Biochemist: A leucine on one of the target's strands meets four consecutive residues of the nanobody. What are these two proteins?

Structural biologist: The target is a LysR substrate-binding domain-containing protein from Bradymonadales. Every structure and binding effect here is a model's prediction, and experiments could disagree.

Biochemist: Here is the target: MAAFNRGIENEILISNYARALHHREADIALRNFRPTDTKLVARKIRDERVHLYATPAYLECLGNPTTLGDLSRANYLGFNRAPDLREHLNSLGLTLTPLNFPVLTENHLMLWELVKQGAGNGLMMESVGDAEPGVQRVLSEIEPFLMPKWFVSRREVQTSRRVRVVFDMVWEGLGGGRG

And the starting nanobody, numbered sequentially along its chain: QVQLQESGGGLVMTGGSLRLSCAVSGRTISRYSMAWFRQAPGKEREFVSGMKGFGDSTYSADSVKDRFTISRDKTKNTVYLQMNSLKPEDTAVYYCAATEKRYLGPRTEPEDYSYWGQGTQVTVSS

The two are predicted to dock like this:
């Protein structure tokens, strides 16, 4: 479960990993962006595959869309302040405007819950979205979006045994460094 | 398949301006997100400014965001870096880079880019 107030970061539901992290005093974090603070060190684990998902009920409400025009009428649940998603979808042939983004929040967990409740199309990592039985992929025939995953620690503790053990567990669990 | 060729580097005085060009051949630039990176002697290659292949979104490093502007001309299949108010610390080899990968958010790491030019030297003298 990602920490709610850490911006766009997804804190983990990494199965089988030590949850001994002291999140209130954590020296370690997972982020979807490279930090700019020079007191932090970061290592990119991998690019995550990300798709759009919706409930079958929502898609039925749209008339079981099969065209980009049909999908241009949908609600999209994403970041209103970062127009990347809208611009990206429009580059594929959709005609979205800010009106297609009715929810004004940067809370990823809230957005995902709204998707699961049938409020619209929303982004989720493949590993989470494909495992959610109440949703299905939208636009599954196109290449997935890519979002980076960064392992971040404070510079003064990056060589500690504890940080290294956690890094190794996360690295192996996420397949980091595998070709 | 796609090739990138930088030009427009040179020697310039502190406070001066240069415009770098990156000619793209083999494919149209609208397929690519484009970026400029730079590498000073003894330092790692660092992100300068980038532009998504879709829309008009641009991103710049904090150290240059008020001075450098990335742009493109689709008819000339060329990406530009307008550099104003140059400082000696801007001295570096500047590289143009491109990727067709569908990234969300700004991409500021060299490994995010698949294609690279040969670089053009910019030297800012006192």
């Amino acid at each position: 479960m990602a920490a709610f107030n850490r911006g766009i970061e997804n804190e983990i539901l990494i199965s089988n990993y030590a949850r001994a992290l002291h999140h209130r005093e954590a020296d370690i974090a997972l982020r979807n962006f490279r930090p700019t603070d020079t007191k932090l060190v970061a290592r990119k684990i991998r690019d995550e595959r990300v798709h759009l998902y919706a409930t079958p009920a929502y898609l039925e409400c749209l008339g079981n869309p099969t065209t980009l025009g049909d999908l241009s009428r949908a609600n999209y649940l994403g970041f209103n302040r970062a127009p990347d998603l809208r611009e990206h979808l429009n580059s594929l042939g959709l005609t979205l405007t800010p009106l297609n983004f009715p929810v004004l929040t940067e809370n990823h967990l809230m957005l995902w819950e709204l998707v699961k409740q049938g409020a619209g199309n929303g982004l989720m990592m493949e590993s989470v979205g494909d495992a959610e039985p109440g949703v299905q992929r939208v636009l599954s025939e196109i290449e997935p979006f890519l979002m980076p995953k960064w392992f971040v620690s404070r510079r003064e503790v990056q060589t500690s045994r504890r940080v290294r053990v956690v890094f190794d567990m996360v690295w192996e669990g996420l397949g980091g460094g595998r070709g | 398949q796609v090739q990138l060729q930088e030009s427009g580097g040179g020697l310039v005085m502190t406070g001066g301006s240069l415009r770098l060009s990156c000619a793209v051949s083999g494919r149209t630039i609208s397929r690519y997100s484009m970026a400029w990176f730079r590498q000073a002697p003894g330092k790692e290659r660092e992100f300068v400014s980038g532009m998504k292949g879709f829309g008009d979104s641009t991103y710049s490093a904090d150290s240059v965001k008020d001075r450098f502007t990335i742009s493109r001309d689709k008819t000339k299949n060329t990406v530009y870096l307008q550099m104003n108010s140059l400082k000696p610390e801007d001295t570096a080899v500047y590289y143009c880079a491109a990727t067709e990968k569908r990234y969300l958010g700004p991409r500021t790491e060299p490994e995010d880019y698949s294609y690279w030019g040969q670089g053009t030297q910019v030297t800012v003298s006192s």

How do they meet?

Structural biologist: That leucine is target Leu146, and CDR3 residues 102 and 104 hydrogen-bond to it backbone to backbone. Further along, CDR3 reaches target Arg34, Lys44 and Trp150. CDR2 faces a target helix bearing Asp84, Glu87 and His88.

Biochemist: What do Phe54Thr and Glu109Asp do? Phe54 rests against target Glu87 and His88, while Glu109 pairs with Arg34 and touches Trp150.

Structural biologist: They are predicted to be tolerated, with no gain, so the start remains the running best. Thr54 contacts target Ser91 instead, and Asp109 keeps both partners. New contacts with target Arg34 and Thr36 may offset the missing ring.

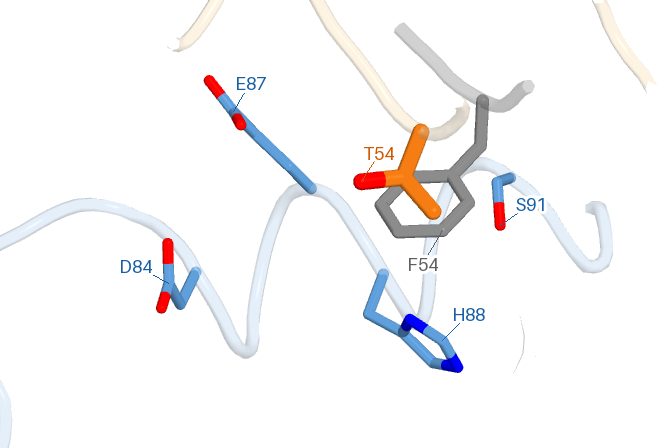
Phe54Thr near target Glu87, His88 and Ser91, with old side chains gray, new ones orange and target residues blue. These views use one predicted model apiece and draw its polar contacts as dashes; the text follows the consensus of the predictions, so the two can differ.

Biochemist: And Gly55Asp with Gly105Asp? Gly55 grazes target Glu87, and Gly105's backbone hydrogen-bonds to Asp84.

Structural biologist: Predicted binding is weaker, and no reliable arrangement emerges. Both edits put negative charge near a target acid, so repulsion is plausible.

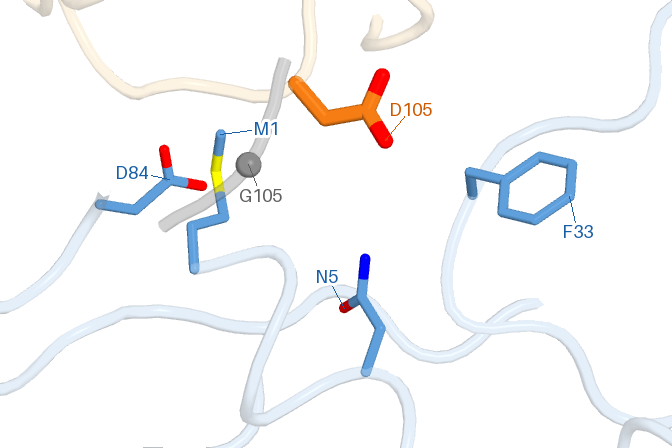
Gly105Asp near target Phe33 and Asp84.

Biochemist: Take Gly55Asp, Asp56Arg, Lys101Tyr and Tyr103Lys. The first two positions skim target Glu87, and the others lean on Leu146.

Structural biologist: These are predicted to diminish binding. The nanobody's placement becomes uncertain, leaving no contacts to explain why.

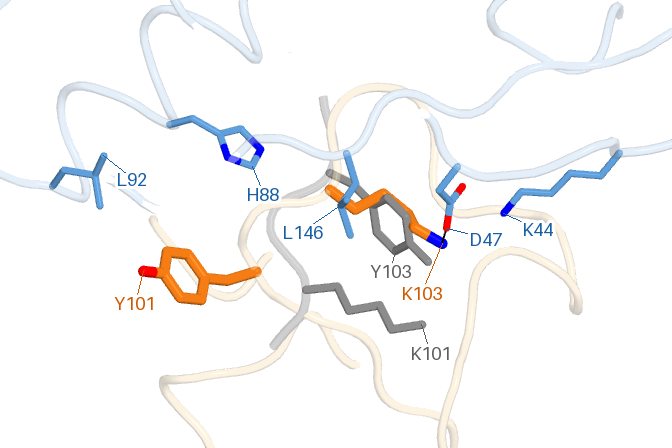
Tyr103Lys and Lys101Tyr near target Asp47 and Leu146.

Biochemist: What about Lys52Ser, Phe54Leu, Arg102Ser and Arg107Met? Lys52 pairs with target Asp84, Phe54 covers Glu87 and His88, Arg102 engages His88, Glu143, Phe145 and Leu146, and Arg107 touches Pro148.

Structural biologist: Predicted binding is about the same, so the start stays. The nanobody shifts, and Ser52 and Met107 lose contact. Leu54 keeps its partners, while Ser102 retains target Phe145 and the Leu146 backbone bond. Tyr103 gains target Asp47 and Pro148, perhaps compensating.

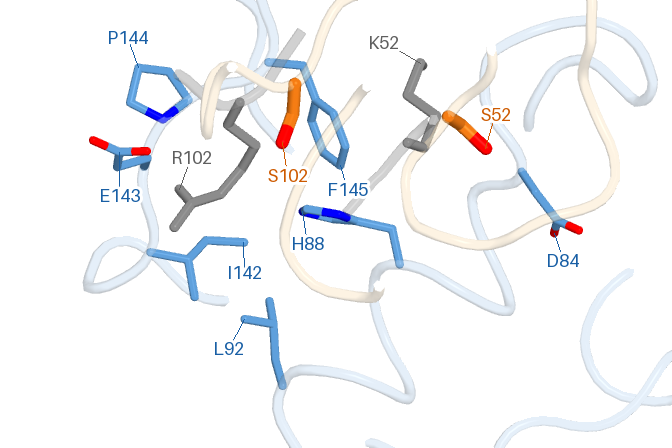
Arg102Ser and Lys52Ser near target Asp84, His88 and Phe145.

Biochemist: How do Phe54Tyr, Asp56Asn, Tyr59Phe and Tyr103Arg fare? Phe54 lies on the target helix, Asp56 brushes it, Tyr59 has no lasting contact, and Tyr103 meets target Leu146.

Structural biologist: They are predicted to be damaging, with no dependable binding geometry. Position 103 may dislike trading its ring for a charge, but no edit is isolated.

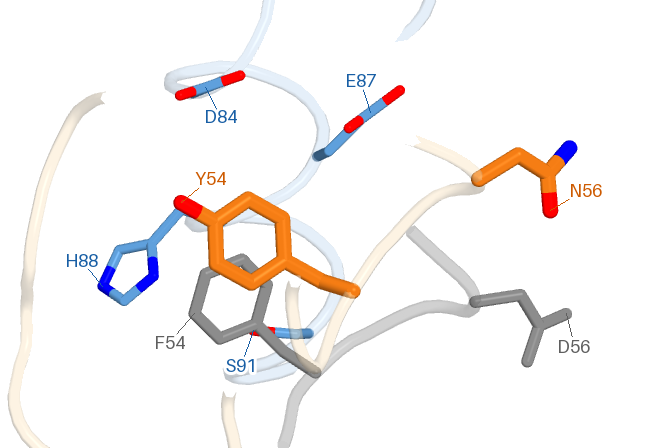
Phe54Tyr and Asp56Asn near target Glu87 and His88.

Biochemist: Suppose Phe54Tyr comes with Arg102Asn. Phe54 contacts target Glu87 and His88, and Arg102 spans His88 and the stretch from Glu143 to Leu146.

Structural biologist: This pair is predicted to boost binding and becomes the running best. Tyr54 keeps both contacts, adds target Ser91 and hydrogen-bonds to Asp84. Asn102 bonds to the backbone of target Pro144 and still holds Leu146. The added hydroxyl and the compact amide could each contribute.

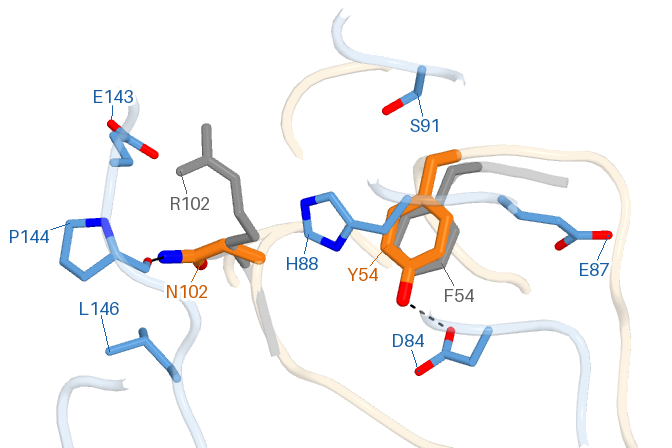
Arg102Asn and Phe54Tyr near target Asp84, Pro144 and Leu146.

Biochemist: On that design, what of Pro106Asp and Glu109Asp? Pro106 has no steady partner, and Glu109 forms a salt bridge with target Arg34.

Structural biologist: Predicted binding is much stronger, and both enter the running best. Asp106 makes no lasting contact, and Asp109 touches target Arg34 without the bridge. Elsewhere, Lys101 pairs with target Asp47 and Asn102 gains His88 and Glu143, though Asp112 loses Lys44. The benefit may be indirect, through a reshaped CDR3.

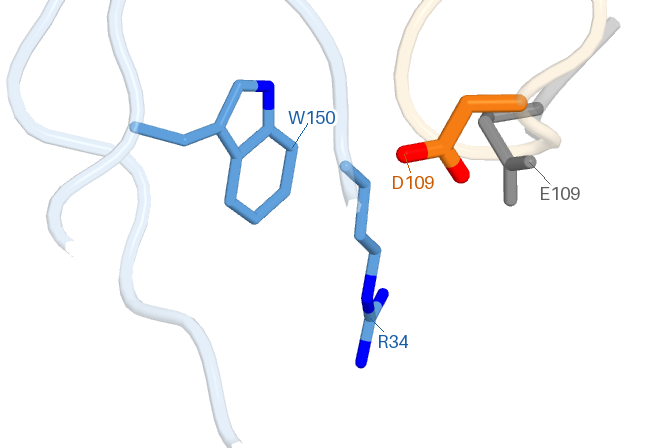
Glu109Asp near target Arg34 and Trp150.

Biochemist: Consider Tyr54Arg, Gly55Thr, Tyr103His and Gly105Ile. Tyr54 and Gly105 hydrogen-bond to target Asp84, and Gly55 grazes Glu87. Tyr103 now bonds to target Lys44 and Asp47 and lies across Leu146 and Pro148.

Structural biologist: They are predicted to destabilize the complex severely, and no credible fit appears. Losing two tyrosines could be costly, as could putting branched side chains where glycines were.

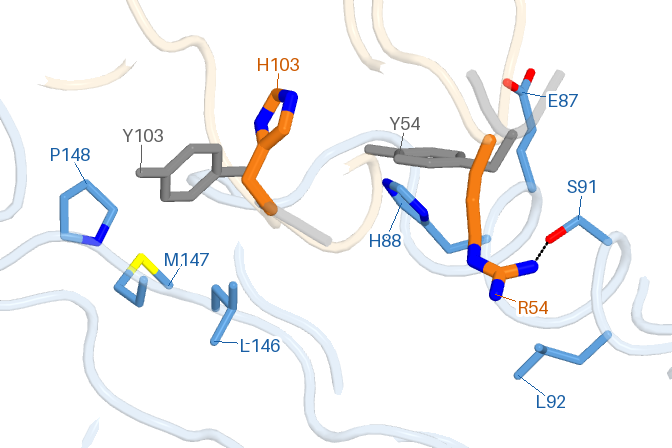
Tyr103His and Tyr54Arg near target Glu87, His88 and Leu146.

Biochemist: And Tyr103Leu, Asp106Glu, Asp109Tyr and Glu111Ile? Tyr103 spans target Lys44, Asp47, Leu146 and Pro148, Asp106 is free, Asp109 touches Arg34, and Glu111 pairs with that arginine.

Structural biologist: Predicted binding is far weaker. The nanobody moves, Leu103 keeps only target Leu146, and Glu106 stays free. Tyr109 engages target Arg34 and Trp150, but Ile111 merely brushes Lys44. Removing both acids beside the arginine and the ring at 103 probably outweighs the gains.

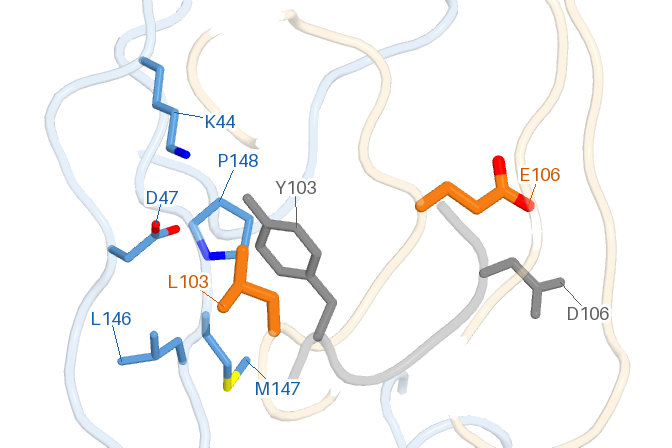
Tyr103Leu and Asp106Glu near target Asp47, Leu146 and Pro148.

Biochemist: What happens with Glu100Asp and Tyr103Phe? Glu100 has no stable contact, and Tyr103 hydrogen-bonds to target Lys44 and Asp47.

Structural biologist: The pair is predicted to diminish binding. Asp100 finds no partner, Phe103 touches only target Leu146, and Lys101 loses Asp47. In the shifted complex, Arg107 pairs with that aspartate but approaches the positive Lys44. In this setting, the hydroxyl may have helped position the loop.

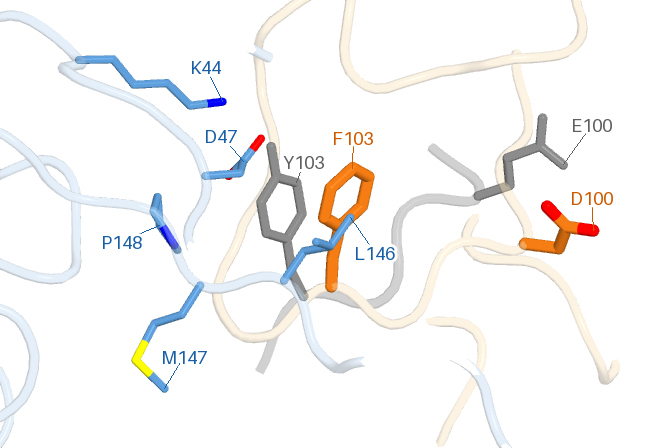
Tyr103Phe and Glu100Asp near target Lys44, Asp47 and Leu146.

Biochemist: How about Asn102Ser and Tyr103Glu? Asn102 bonds to target His88 and the backbone of Glu143, Pro144 and Leu146, while Tyr103 covers Asp47, Leu146 and Pro148.

Structural biologist: They are predicted to be highly damaging, and the nanobody finds no convincing placement. Serine at 102 appeared in a tolerated variant, so suspicion leans toward an acid facing target Asp47.

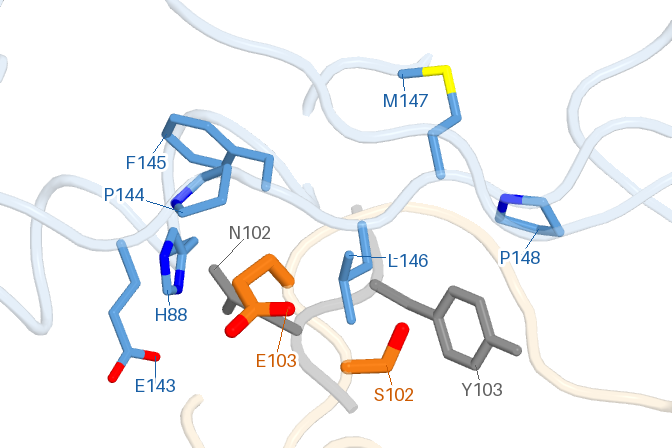
Tyr103Glu and Asn102Ser near target His88, Glu143 and Leu146.

Biochemist: Now combine Gly55Ser, Glu100Asp, Tyr103Phe and Asp112Asn. Gly55 and Asp112 only skim target Glu87 and Pro148 respectively, Glu100 is free, and Tyr103 bonds to Lys44 and Asp47.

Structural biologist: This variant is predicted to be advantageous, and it becomes the running best. Ser55 hydrogen-bonds to target Glu87 and Asn112 to Lys44. Asp100 touches target Leu146, while Phe103 lies against Asp47, Leu146 and Pro148. Lys52 also gains target Glu87, and Leu104's backbone reaches Arg81.

Biochemist: Yet two of those edits fared poorly as a pair.

Structural biologist: So Gly55Ser, Asp112Asn or both make the difference. Perhaps Asn112 takes over holding target Lys44, making the tyrosine hydroxyl dispensable.

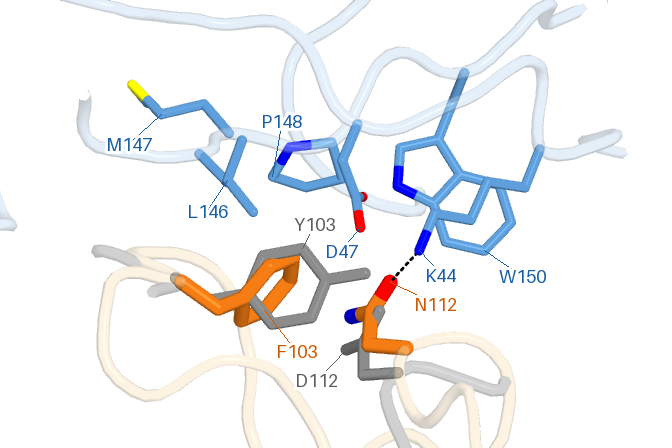
Tyr103Phe and Asp112Asn near target Lys44, Asp47 and Pro148.

Biochemist: From there, what do Ser55His and Phe103Tyr do? Ser55 bonds to target Glu87, and Phe103 rests on Asp47, Leu146 and Pro148.

Structural biologist: Predicted binding is weaker. His55 keeps the bond, and Tyr103 adds bonds to target Lys44 and Asp47. However, Asn102 loses its bond to target Glu143, and Leu104 its bond to Arg81. Slight loop displacement might be responsible, though the edited residues' own contacts don't explain the drop.

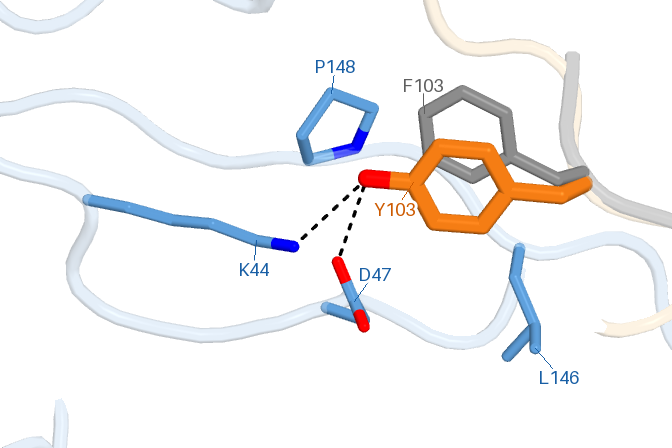
Phe103Tyr near target Lys44, Asp47, Leu146 and Pro148.

Biochemist: Take Tyr54Phe, Asn102Arg, Phe103Tyr and Asp109Pro. Tyr54 bonds to target Asp84, Asn102 to His88 and Glu143, Phe103 covers Leu146 and its neighbors, and Asp109 now pairs with Arg34.

Structural biologist: These are predicted to destabilize the complex greatly. Phe54 lacks the bond to target Asp84, Arg102 touches His88 without bonding, and Pro109 meets Arg34 and Trp150 with no salt bridge. Tyr103 regains its hydrogen bonds, apparently too little compensation. The first two edits also undo an earlier favorable pair.

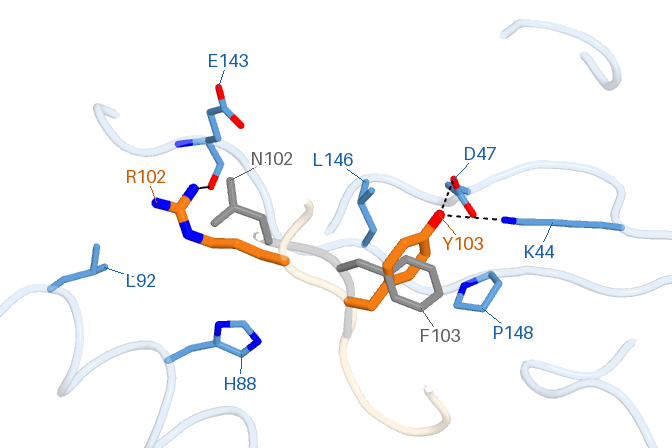
Asn102Arg and Phe103Tyr near target Asp47, His88 and Glu143.

Biochemist: And Phe103Pro with Leu104Glu? Phe103 lies over target Leu146 and Pro148, while Leu104 touches Phe145 and bonds through its backbone to Arg81 and Leu146.

Structural biologist: Predicted binding is much weaker, with no trustworthy complex. Proline could distort the segment paired with the target strand, and glutamate would bring charge into largely nonpolar surroundings.

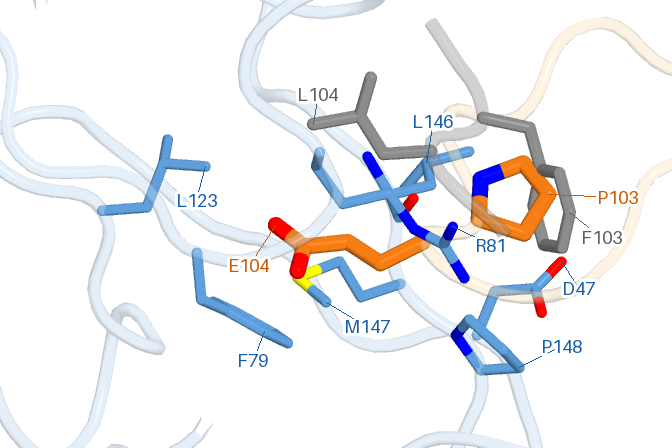
Leu104Glu and Phe103Pro laid onto the earlier design's pose, near target Arg81, Leu123 and Leu146.

Biochemist: What of Ser57Ala, Asp100Leu, Gly105Ser and Asp109Asn? Ser57 bonds to target Glu87, Asp100 touches Leu146, Gly105 grazes Arg81, Leu146 and Pro148, and Asp109 pairs with Arg34.

Structural biologist: They are predicted to diminish binding sharply, and the docking is unresolved. The edits remove a hydrogen-bonding hydroxyl, a paired charge and a flexible glycine, any of which might matter.

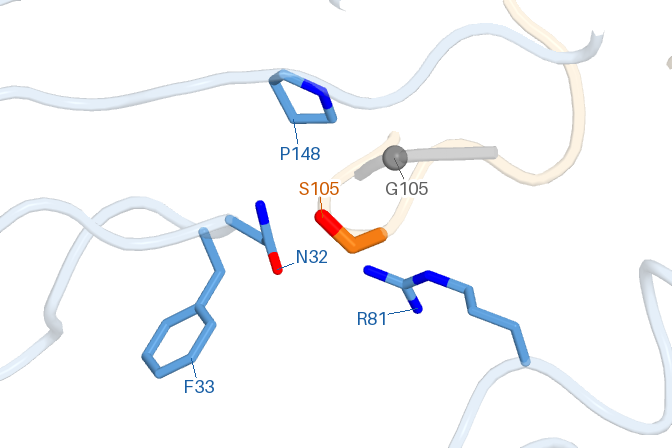
Gly105Ser laid onto the earlier design's pose, near target Phe33, Arg81 and Pro148.

Biochemist: And Gly105Asp with Asp109Arg? Gly105 sits lightly against target Arg81, Leu146 and Pro148, and Asp109 has its bridge to Arg34.

Structural biologist: The pair is predicted to be very damaging, again without a reliable placement. Arg109 would face another arginine. Every variant replacing Gly105 also fares poorly, suggesting little room or a need for glycine's flexibility, although none changes it alone.

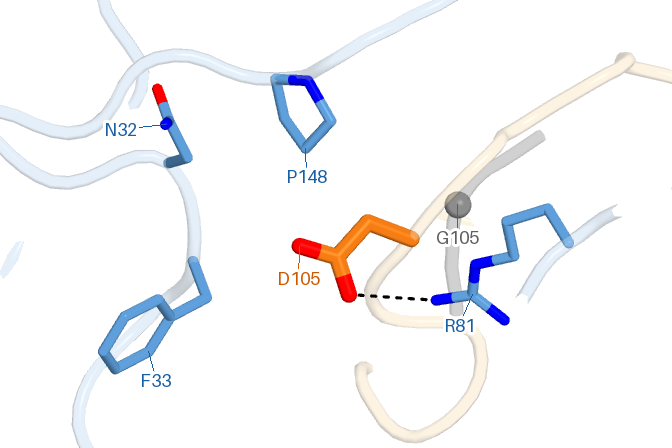
Gly105Asp near target Phe33, Arg81 and Pro148.

Biochemist: Which design comes out best overall?

Structural biologist: The one carrying Phe54Tyr, Gly55Ser, Glu100Asp, Arg102Asn, Tyr103Phe, Pro106Asp, Glu109Asp and Asp112Asn. Its interface is confidently modelled, and predicted binding is far stronger than at the start.

Its sequence is: QVQLQESGGGLVMTGGSLRLSCAVSGRTISRYSMAWFRQAPGKEREFVSGMKGYSDSTYSADSVKDRFTISRDKTKNTVYLQMNSLKPEDTAVYYCAATDKNFLGDRTDPENYSYWGQGTQVTVSS

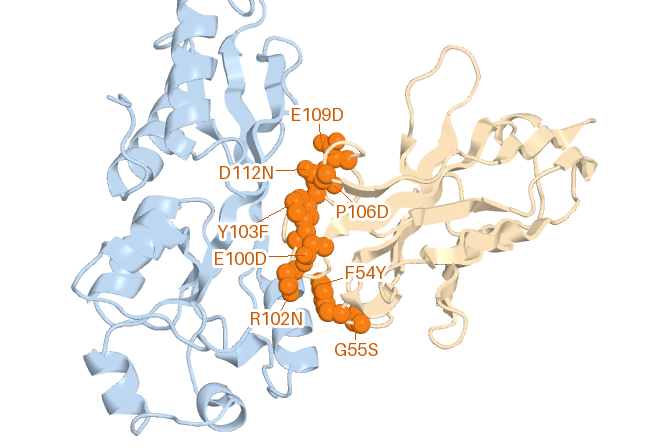
The whole final complex, with the target pale blue, the binder pale orange and side chains that differ from the start as orange spheres.

Biochemist: So what does this target want from a binder?

Structural biologist: The predictions favor a CDR3 whose residues 102 and 104 pair with the backbone of target Leu146. Around that pairing they favor a compact amide at 102 for target His88 and Glu143, an aromatic ring at 103 over Leu146 and Pro148, leucine at 104 against Phe145, and glycine at 105. Acids at 109 and 111 suit target Arg34, and asparagine at 112 suits Lys44.

Facing the target's acidic helix, they favor hydrogen-bond donors: Lys52, Tyr54, Ser55 and Ser57 in CDR2, with Arg107 also pairing with target Asp84.

They disfavor an acid at 55, charge or proline at 103, charge at 104, any side chain at 105, and losing the acids beside target Arg34. Since the edits always come in groups, these preferences are inferences, and the choice between phenylalanine and tyrosine at 103 appears to depend on the rest of the design.